# Side-chain swaps in a nanobody against a bacterial monooxygenase

A lone cysteine, one helical turn from a tryptophan, marked the site on the target, a bacterial antibiotic biosynthesis monooxygenase. The binder was a nanobody (VHH).

Target sequence: MSEARVSNNKTEFAVIYQWLIKPGKETQFRKAWEGLTLLQMNNRGSRGSRLHKSEQGTWIAYAQWVDKKSWEASCEQKPEDEMWSQLMLDAVEDTWPPTFLAPIADHLMPEQLASQGLTGPHVKH

Starting nanobody: QVQLVESGGGLVQAEGSLRLSCLVSGDYFRFSILGWYRQAPGKQREFVARINSWDITSYADSVRGRFTISKDNSKKTLYLQMGSLQPEDTAVYYCRLLSRSRYWGQGTQVTVSS

Here is the predicted structure of the unmutated complex.
């Protein structure tokens, strides 16, 4: 497994999740979400995720995947460590239906590019 | 649109068993948190059990060890196996797809006689 497939380097699918967290369970949710997300990045076709707290008090994750099939498979394959999923489930008061997205344009700046102000010896700022 | 139809309720003697079913129509059965709730006469609706897409479960303390939630993705059916039933388990049982907008079934009555 020395080489990722070409499709594994692309993001063709994204999901927005939204939760209402039980009062007092916010730290529990964040830790569980992080543990579960890191497992998915290692094993399940995840292209990463970012968790946000909205100004309305709900929590929102934007998650990127190689494709929808990879996301569906992740929903069916139980994580190796059930503790994070149980802790996350326990912390949730309510959820929204997920929003499924197909990326159509992407101009996000990579953090390495933004933090350095350049990407290589020939790149102009 | 989601629709939920509960069945399997009835009259049962104390210490008896009963299995509830909930047929779920809609696109998100296998990806959603699904659950059972109940409402006894004169009481607020309360959480009983929930299950996520990985079959990870959570139970109310009052039913832990006696009730088992499960699902069958091919039949889009949520189950609640209830054992060691007691009169205080008497209630209308509702299934739910967890969301802000209240996708509930009409409920199924469970009555446990002493």
């Amino acid at each position: 497994m020395s080489e990722a497939r070409v499709s594994n380097n692309k993001t063709e699918f994204a999901v927005i999740y939204q939760w209402l967290i039980k009062p007092g369970k916010e730290t529990q949710f964040r830790k569980a979400w992080e543990g579960l997300t890191l497992l998915q990045m290692n094993n399940r076709g995840s292209r990463g995720s970012r968790l946000h707290k909205s100004e309305q008090g709900t929590w929102i994750a934007y998650a990127q995947w190689v494709d929808k099939k990879s996301w569906e498979a992740s929903c069916e394959q139980k994580p190796e460590d059930e503790m994070w999923s149980q802790l996350m489930l326990d912390a949730v008061e309510d959820t929204w239906p997920p929003t499924f997205l197909a990326p159509i344009a992407d101009h996000l700046m990579p953090e390495q590019l933004a933090s350095q102000g350049l990407t290589g010896p020939h790149v102009k700022h | 649109q989601v629709q939920l139809v509960e069945s399997g309720g009835g009259l049962v003697q104390a210490e008896g068993s009963l299995r509830l079913s909930c047929l779920v129509s809609g696109d998100y059965f296998r990806f959603s948190i699904l659950g059972w709730y109940r409402q006894a006469p004169g009481k607020q609706r309360e959480f009983v059990a929930r299950i996520n897409s990985w079959d990870i479960t959570s139970y109310a303390d009052s039913v832990r060890g006696r009730f088992t939630i499960s699902k069958d993705n091919s039949k889009k059916t949520l189950y609640l196996q209830m054992g060691s039933l007691q009169p205080e388990d008497t209630a209308v049982y509702y299934c739910r797809l967890l969301s802000r907008s209240r996708y509930w079934g009409q409920g199924t009555q469970v009555t446990v006689s002493s």

Nothing was measured at the bench: all structures and effects on binding were computed. Each variant was made from and compared with the reference, the best design up to that point. Numbering runs sequentially along each chain, not by an antibody scheme.

## I33E + S53F + I56Y

In the starting binder, I33 in CDR1 rested on target L89. In CDR2, S53 hydrogen-bonded to the backbone of target C75, and I56 lay against target K78, E82, S85 and Q86. Predicted affinity rose sharply with the three swaps, and this variant became the reference.

The nanobody shifted. Its E33 met target T95, F53 settled among target Y17, W71, C75 and P98, and Y56 spanned target L36, P79, S85, M88 and L89. Binder W54 left target L36 and reached Y17 and W19, while binder N52 lost its hydrogen bond to target S85. The new rings probably filled hydrophobic space, though no single swap could be credited here.

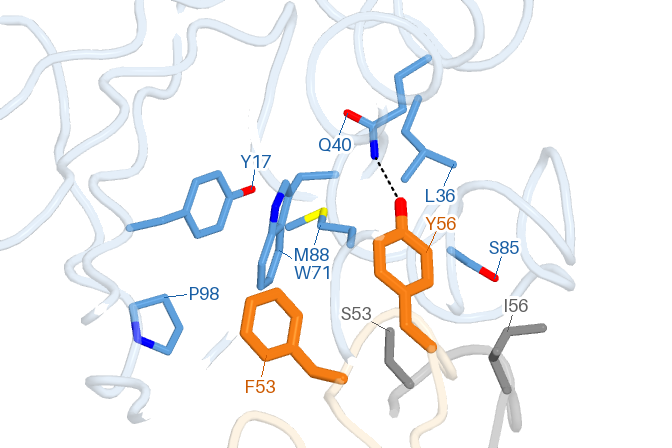
I56Y and S53F near target Y17, L36, W71 and M88, with old side chains gray, new ones orange and target residues blue. Throughout, dashed lines are the polar contacts of just the one model drawn; the discussion ignores those that don't recur across predictions.

## R30N + R50M + R100L

Three binder arginines were replaced. R30 had formed a salt bridge with target E76, R50 had hydrogen-bonded to the backbone of target L89 and V92, and R100 had leaned on target W96. The calculation strongly disfavored the variant and found no reliable placement for it. Lost polar anchors were a plausible cause, but their shares could not be separated.

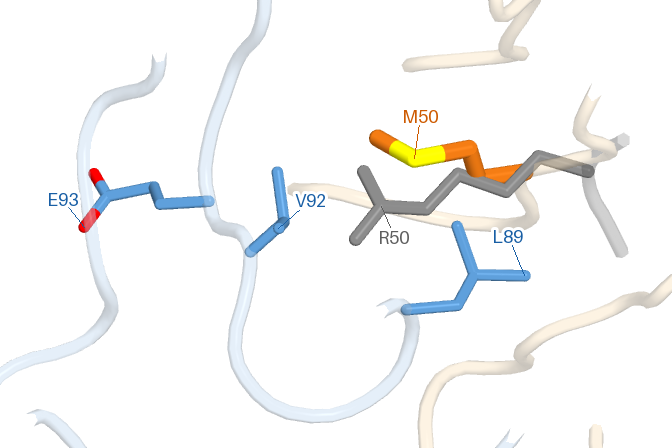
R50M beside target L89, V92 and E93.

## E33F

Binder E33 sat against target T95. With phenylalanine there, the modelled interface deteriorated badly, and the binding geometry became uncertain. The rigid ring may have been too bulky beside this target strand.

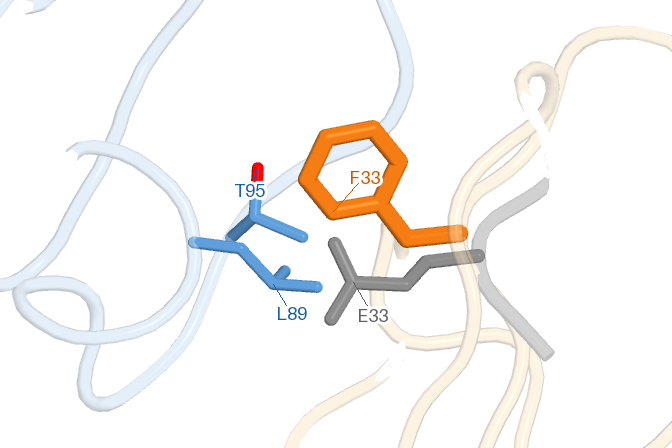
E33F with target L89 and T95.

## S58A

Binder S58, in CDR2, touched target L89 and hydrogen-bonded to D90. Alanine left predicted affinity about level and was not carried forward. A58 contacted target Q86 and L89, and the backbone of binder T57 and Y59 gained hydrogen bonds to target Q86, perhaps offsetting the lost hydroxyl.

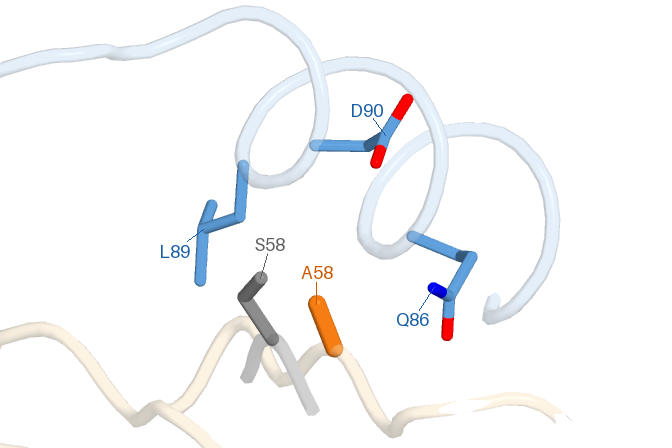
S58A near target Q86, L89 and D90.

## R30N

This swap exchanged the binder's CDR1 arginine, paired with target E76, for a short neutral amide. Predicted affinity fell steeply. No dependable complex emerged, suggesting that the charge or reach of arginine helped hold the loop against the target helix.

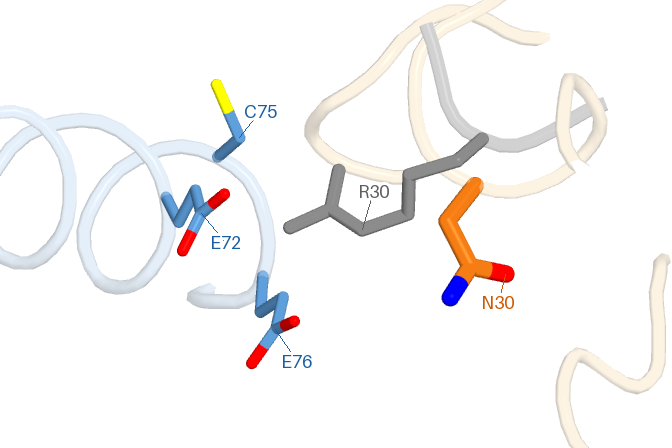
R30N beside target E72, C75 and E76.

## Y56G + Y59S + R100E

Binder Y56 covered the target patch around L36 and M88, Y59 grazed target D90, and R100 lay on target W96. The variant underperformed by a wide margin in silico, with no settled orientation. Stripping away the broad contact of Y56 seemed the likeliest cause, although the swaps were confounded.

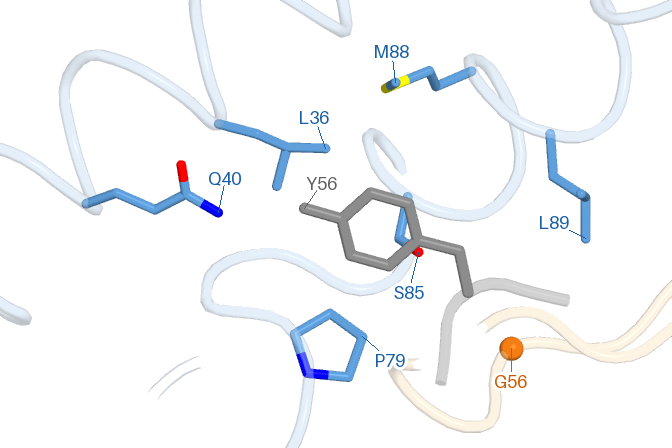
Y56G among target L36, P79, S85, M88 and L89.

## F31G + E33I + F53S

Binder F31, which touched target W71 and F100, became glycine. Binder E33 and F53, lying on target T95 and the Y17/W71 cluster respectively, reverted to their starting identities. Together these swaps were expected to hurt greatly. The nanobody could not be placed with confidence, possibly because both rings against target W71 were gone.

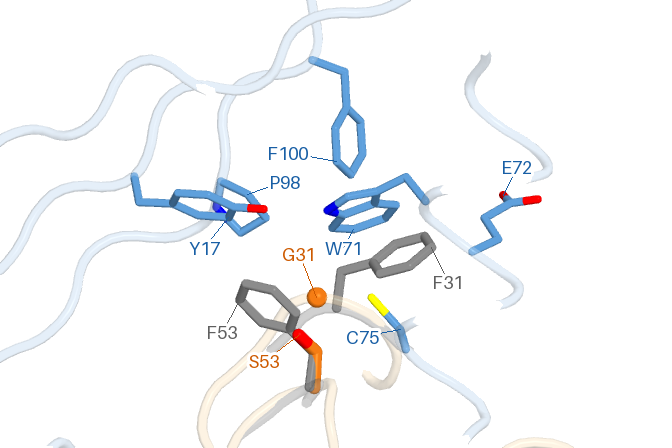
F31G and F53S, laid onto the earlier design's pose, near target Y17, W71, P98 and F100.

## R30K + Y56T + Y59F

In the reference, binder R30 paired with target E76, Y56 lay across the target's L36/M88 patch, and Y59 brushed target D90. A large drop in predicted affinity followed the swaps, and no trustworthy contacts could be read. Lysine kept the charge and phenylalanine the ring, so suspicion fell mainly on the small threonine, without proof.

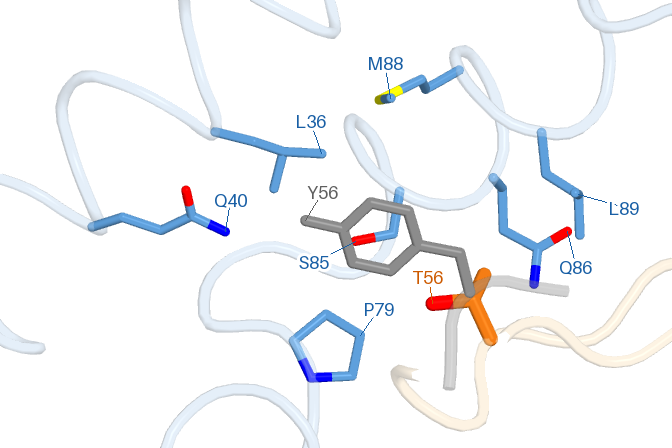
Y56T against target L36, P79, S85, M88 and L89.

## W54I

Binder W54 pressed against target Y17 and W19, both on a strand. Isoleucine was heavily disfavored by the calculation, which gave no convincing complex. Hydrophobicity alone appeared insufficient, and the long, flat indole was probably needed to reach these aromatics.

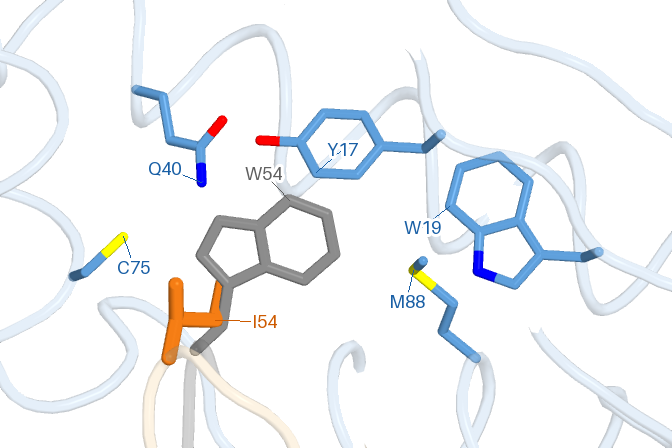
W54I near target Y17, W19 and M88.

## R100Y

Binder R100, in CDR3, rested on target W96. Tyrosine made the modelled interface deteriorate severely, leaving its arrangement unresolved. Arginine can form a cation–π interaction with tryptophan, but this limited contact did not readily explain so large a loss.

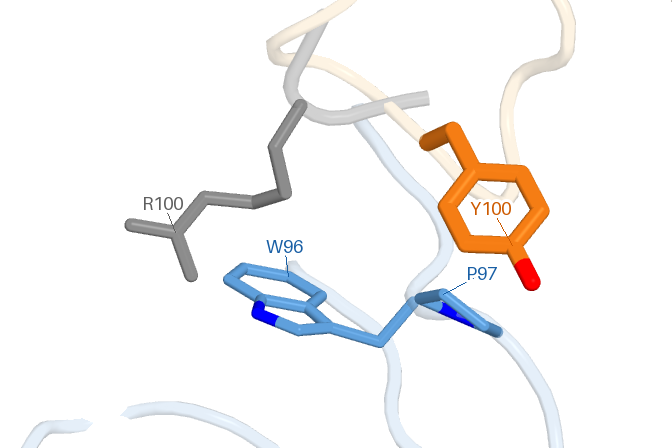
R100Y beside target W96 and P97.

## F31R + Y56D + T57H

Binder F31 contacted target W71 and F100, Y56 occupied the target's L36/M88 patch, and T57 skimmed the target helix around Q86. Predicted affinity fell far below that of the reference, and no consistent binding mode was found. Putting charges where rings had met largely nonpolar surfaces was probably costly.

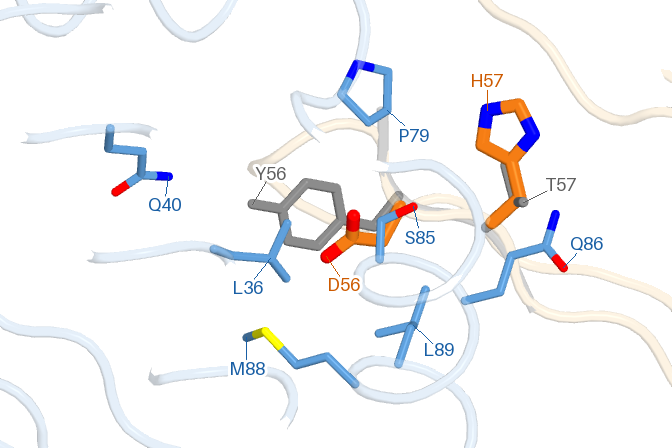
Y56D and T57H, laid onto the earlier design's pose, near target L36, S85, Q86 and L89.

## R30K + F53Y + S58N

Binder R30 bridged to target E76, F53 nestled among target Y17, W71, C75 and P98, and S58 hydrogen-bonded to target D90. In silico, the variant underperformed badly.

The nanobody moved. Its K30 kept the salt bridge, but Y53 retained only target C75, N58 held no lasting contact, and W54 lost target Y17 and W19. The added hydroxyl at binder position 53 may have pushed CDR2 out of the aromatic cluster, though it was not tested alone.

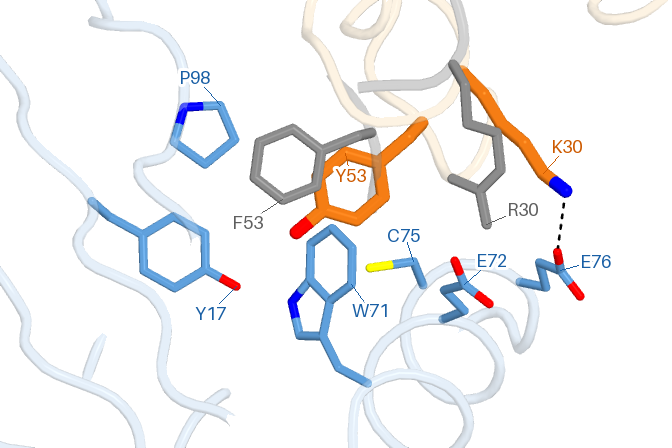
F53Y and R30K with target Y17, W71, C75, E76 and P98.

## F31W

Binder F31, in CDR1, lay against target W71 and F100. Tryptophan was favored by the calculation, and the variant became the new reference. W31 kept both partners and added target E72, C75 and P98. The larger ring system apparently bridged the target's helix and its P98/F100 surface more fully.

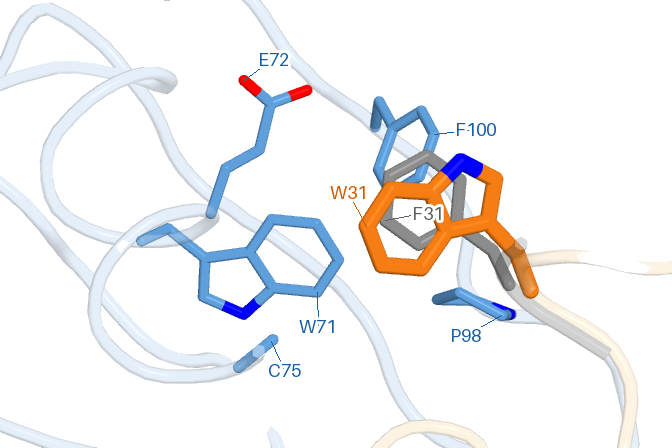
F31W among target W71, E72, C75, P98 and F100.

## Y56I

In the new reference, binder Y56 covered its patch and also hydrogen-bonded to target E80. Restoring the starting isoleucine was expected to hurt substantially, and the model gave no assured placement. This single reversal suggested that tyrosine had contributed to the first gain, through its ring, its hydroxyl or both.

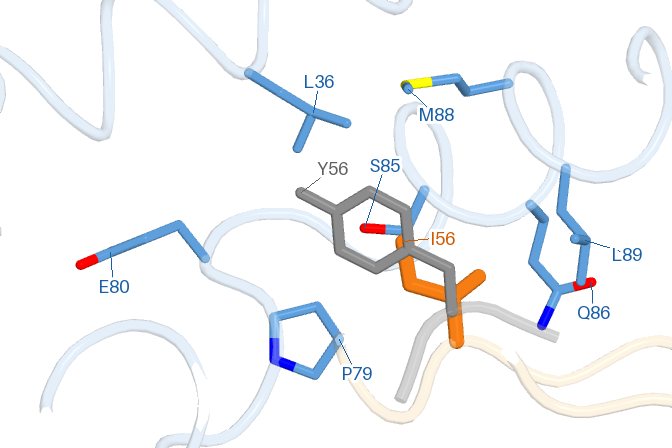
Y56I near target L36, P79, E80 and M88.

## N52F + F53Y + T57V

Binder N52 and T57 made only glancing contact around target L89, whereas F53 sat in the target's Y17/W71 cluster. The modelled interface deteriorated drastically, with no clear geometry remaining. Crowding of CDR2 was one possibility. Both variants carrying Y53 had now fared poorly, each alongside other swaps.

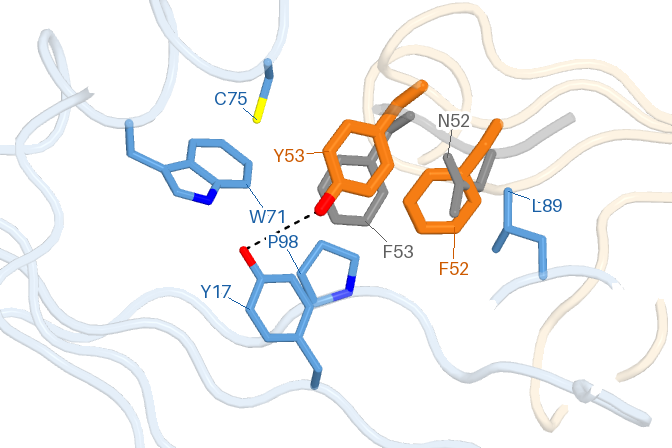
F53Y and N52F with target Y17, W71, C75, L89 and P98.

## W31L + W54V + T57Y

Binder W31 stretched from target W71 to F100, W54 met target Y17 and W19, and T57 lightly touched the target helix near Q86. Predicted affinity dropped a long way.

Binder L31 kept only target P98 and F100, and V54 touched target C75 instead of the aromatics. Binder Y57 gained a hydrogen bond to target E82, but framework R64 lost its salt bridge to target D90. The new bond apparently could not repay the lost packing and ion pair.

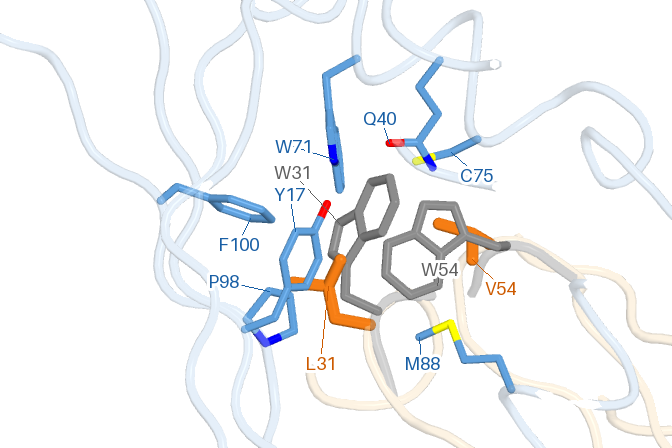
W31L and W54V near target Y17, W71, C75, P98 and F100.

## Y56R

Binder Y56 lay on target L36, P79, S85, M88 and L89 and bonded to E80. The calculation came out strongly against arginine and produced no credible complex. Even with an acidic partner nearby, a flexible cation seemed a poor substitute for a ring on this mostly nonpolar patch.

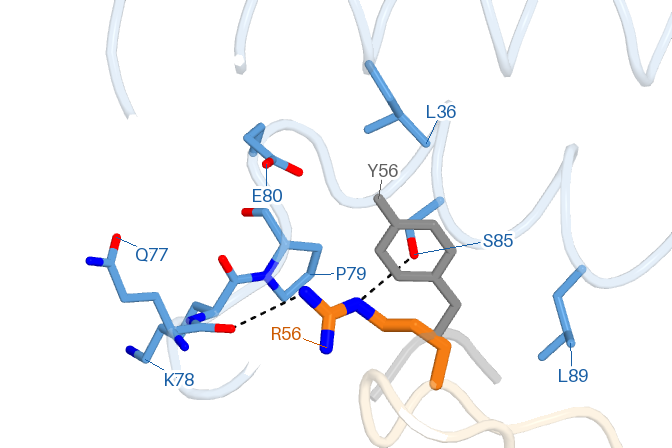
Y56R beside target L36, K78, P79 and E80.

## Y56D

The same binder tyrosine, spanning target L36, M88 and their neighbours, became aspartate. This variant greatly underperformed in silico, and its position on the target stayed undefined. A short carboxylate would cover little of the patch and might be repelled by target E80.

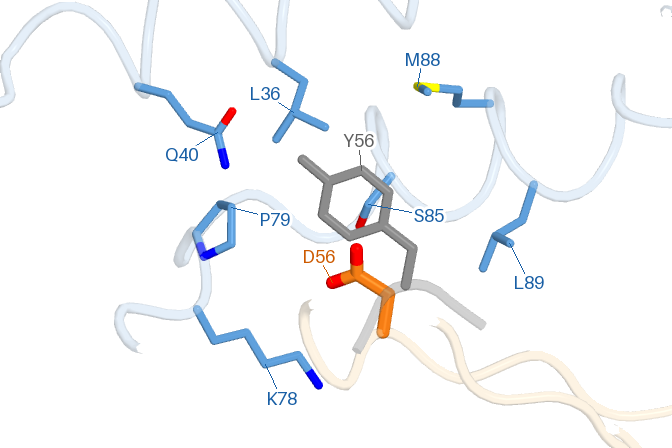
Y56D among target L36, P79, S85, M88 and L89.

## F53V

Binder F53 contacted target Y17, W71, C75 and P98. With valine, predicted affinity fell sharply, and no reliable contacts could be assigned. The short, branched side chain probably could not fill the space that the phenyl ring had occupied.

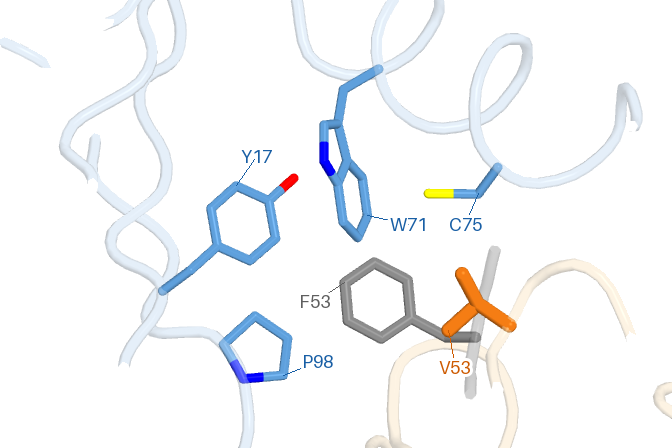
F53V with target Y17, W71, C75 and P98.

## The resulting design

The best design carried F31W + I33E + S53F + I56Y. It far outperformed the starting nanobody in silico, and its interface was predicted with confidence.

Final sequence: QVQLVESGGGLVQAEGSLRLSCLVSGDYFRWSELGWYRQAPGKQREFVARINFWDYTSYADSVRGRFTISKDNSKKTLYLQMGSLQPEDTAVYYCRLLSRSRYWGQGTQVTVSS

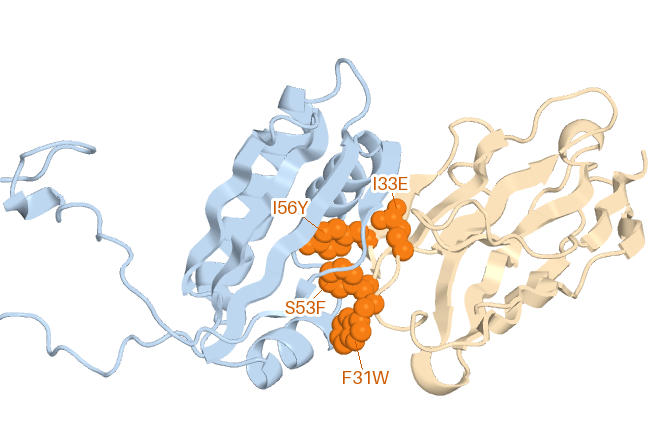
The whole final complex, with the target pale blue, the binder pale orange and side chains that differ from the start as orange spheres.

## What this target wants from a binder

The predictions favored an aromatic core on CDR1 and CDR2. Binder position 31 did best with tryptophan across target W71, P98 and F100, and position 53 with phenylalanine among target Y17, W71 and C75. Position 54 called for tryptophan against target Y17 and W19. Position 56 called for tyrosine over target L36, P79, M88 and L89, with a hydrogen bond to E80.

Around that core, the calculation favored keeping binder R30 opposite target E76. Binder R50 bonded to the target backbone at V92 and binder R64 paired with target D90, though neither was tested alone. Arginine was also preferred to tyrosine at binder position 100, for unclear reasons, while position 58 accepted serine or alanine.

The predictions argued against replacing the binder's core rings with small, aliphatic or charged side chains, against phenylalanine at position 33 and, less certainly, against tyrosine at position 53.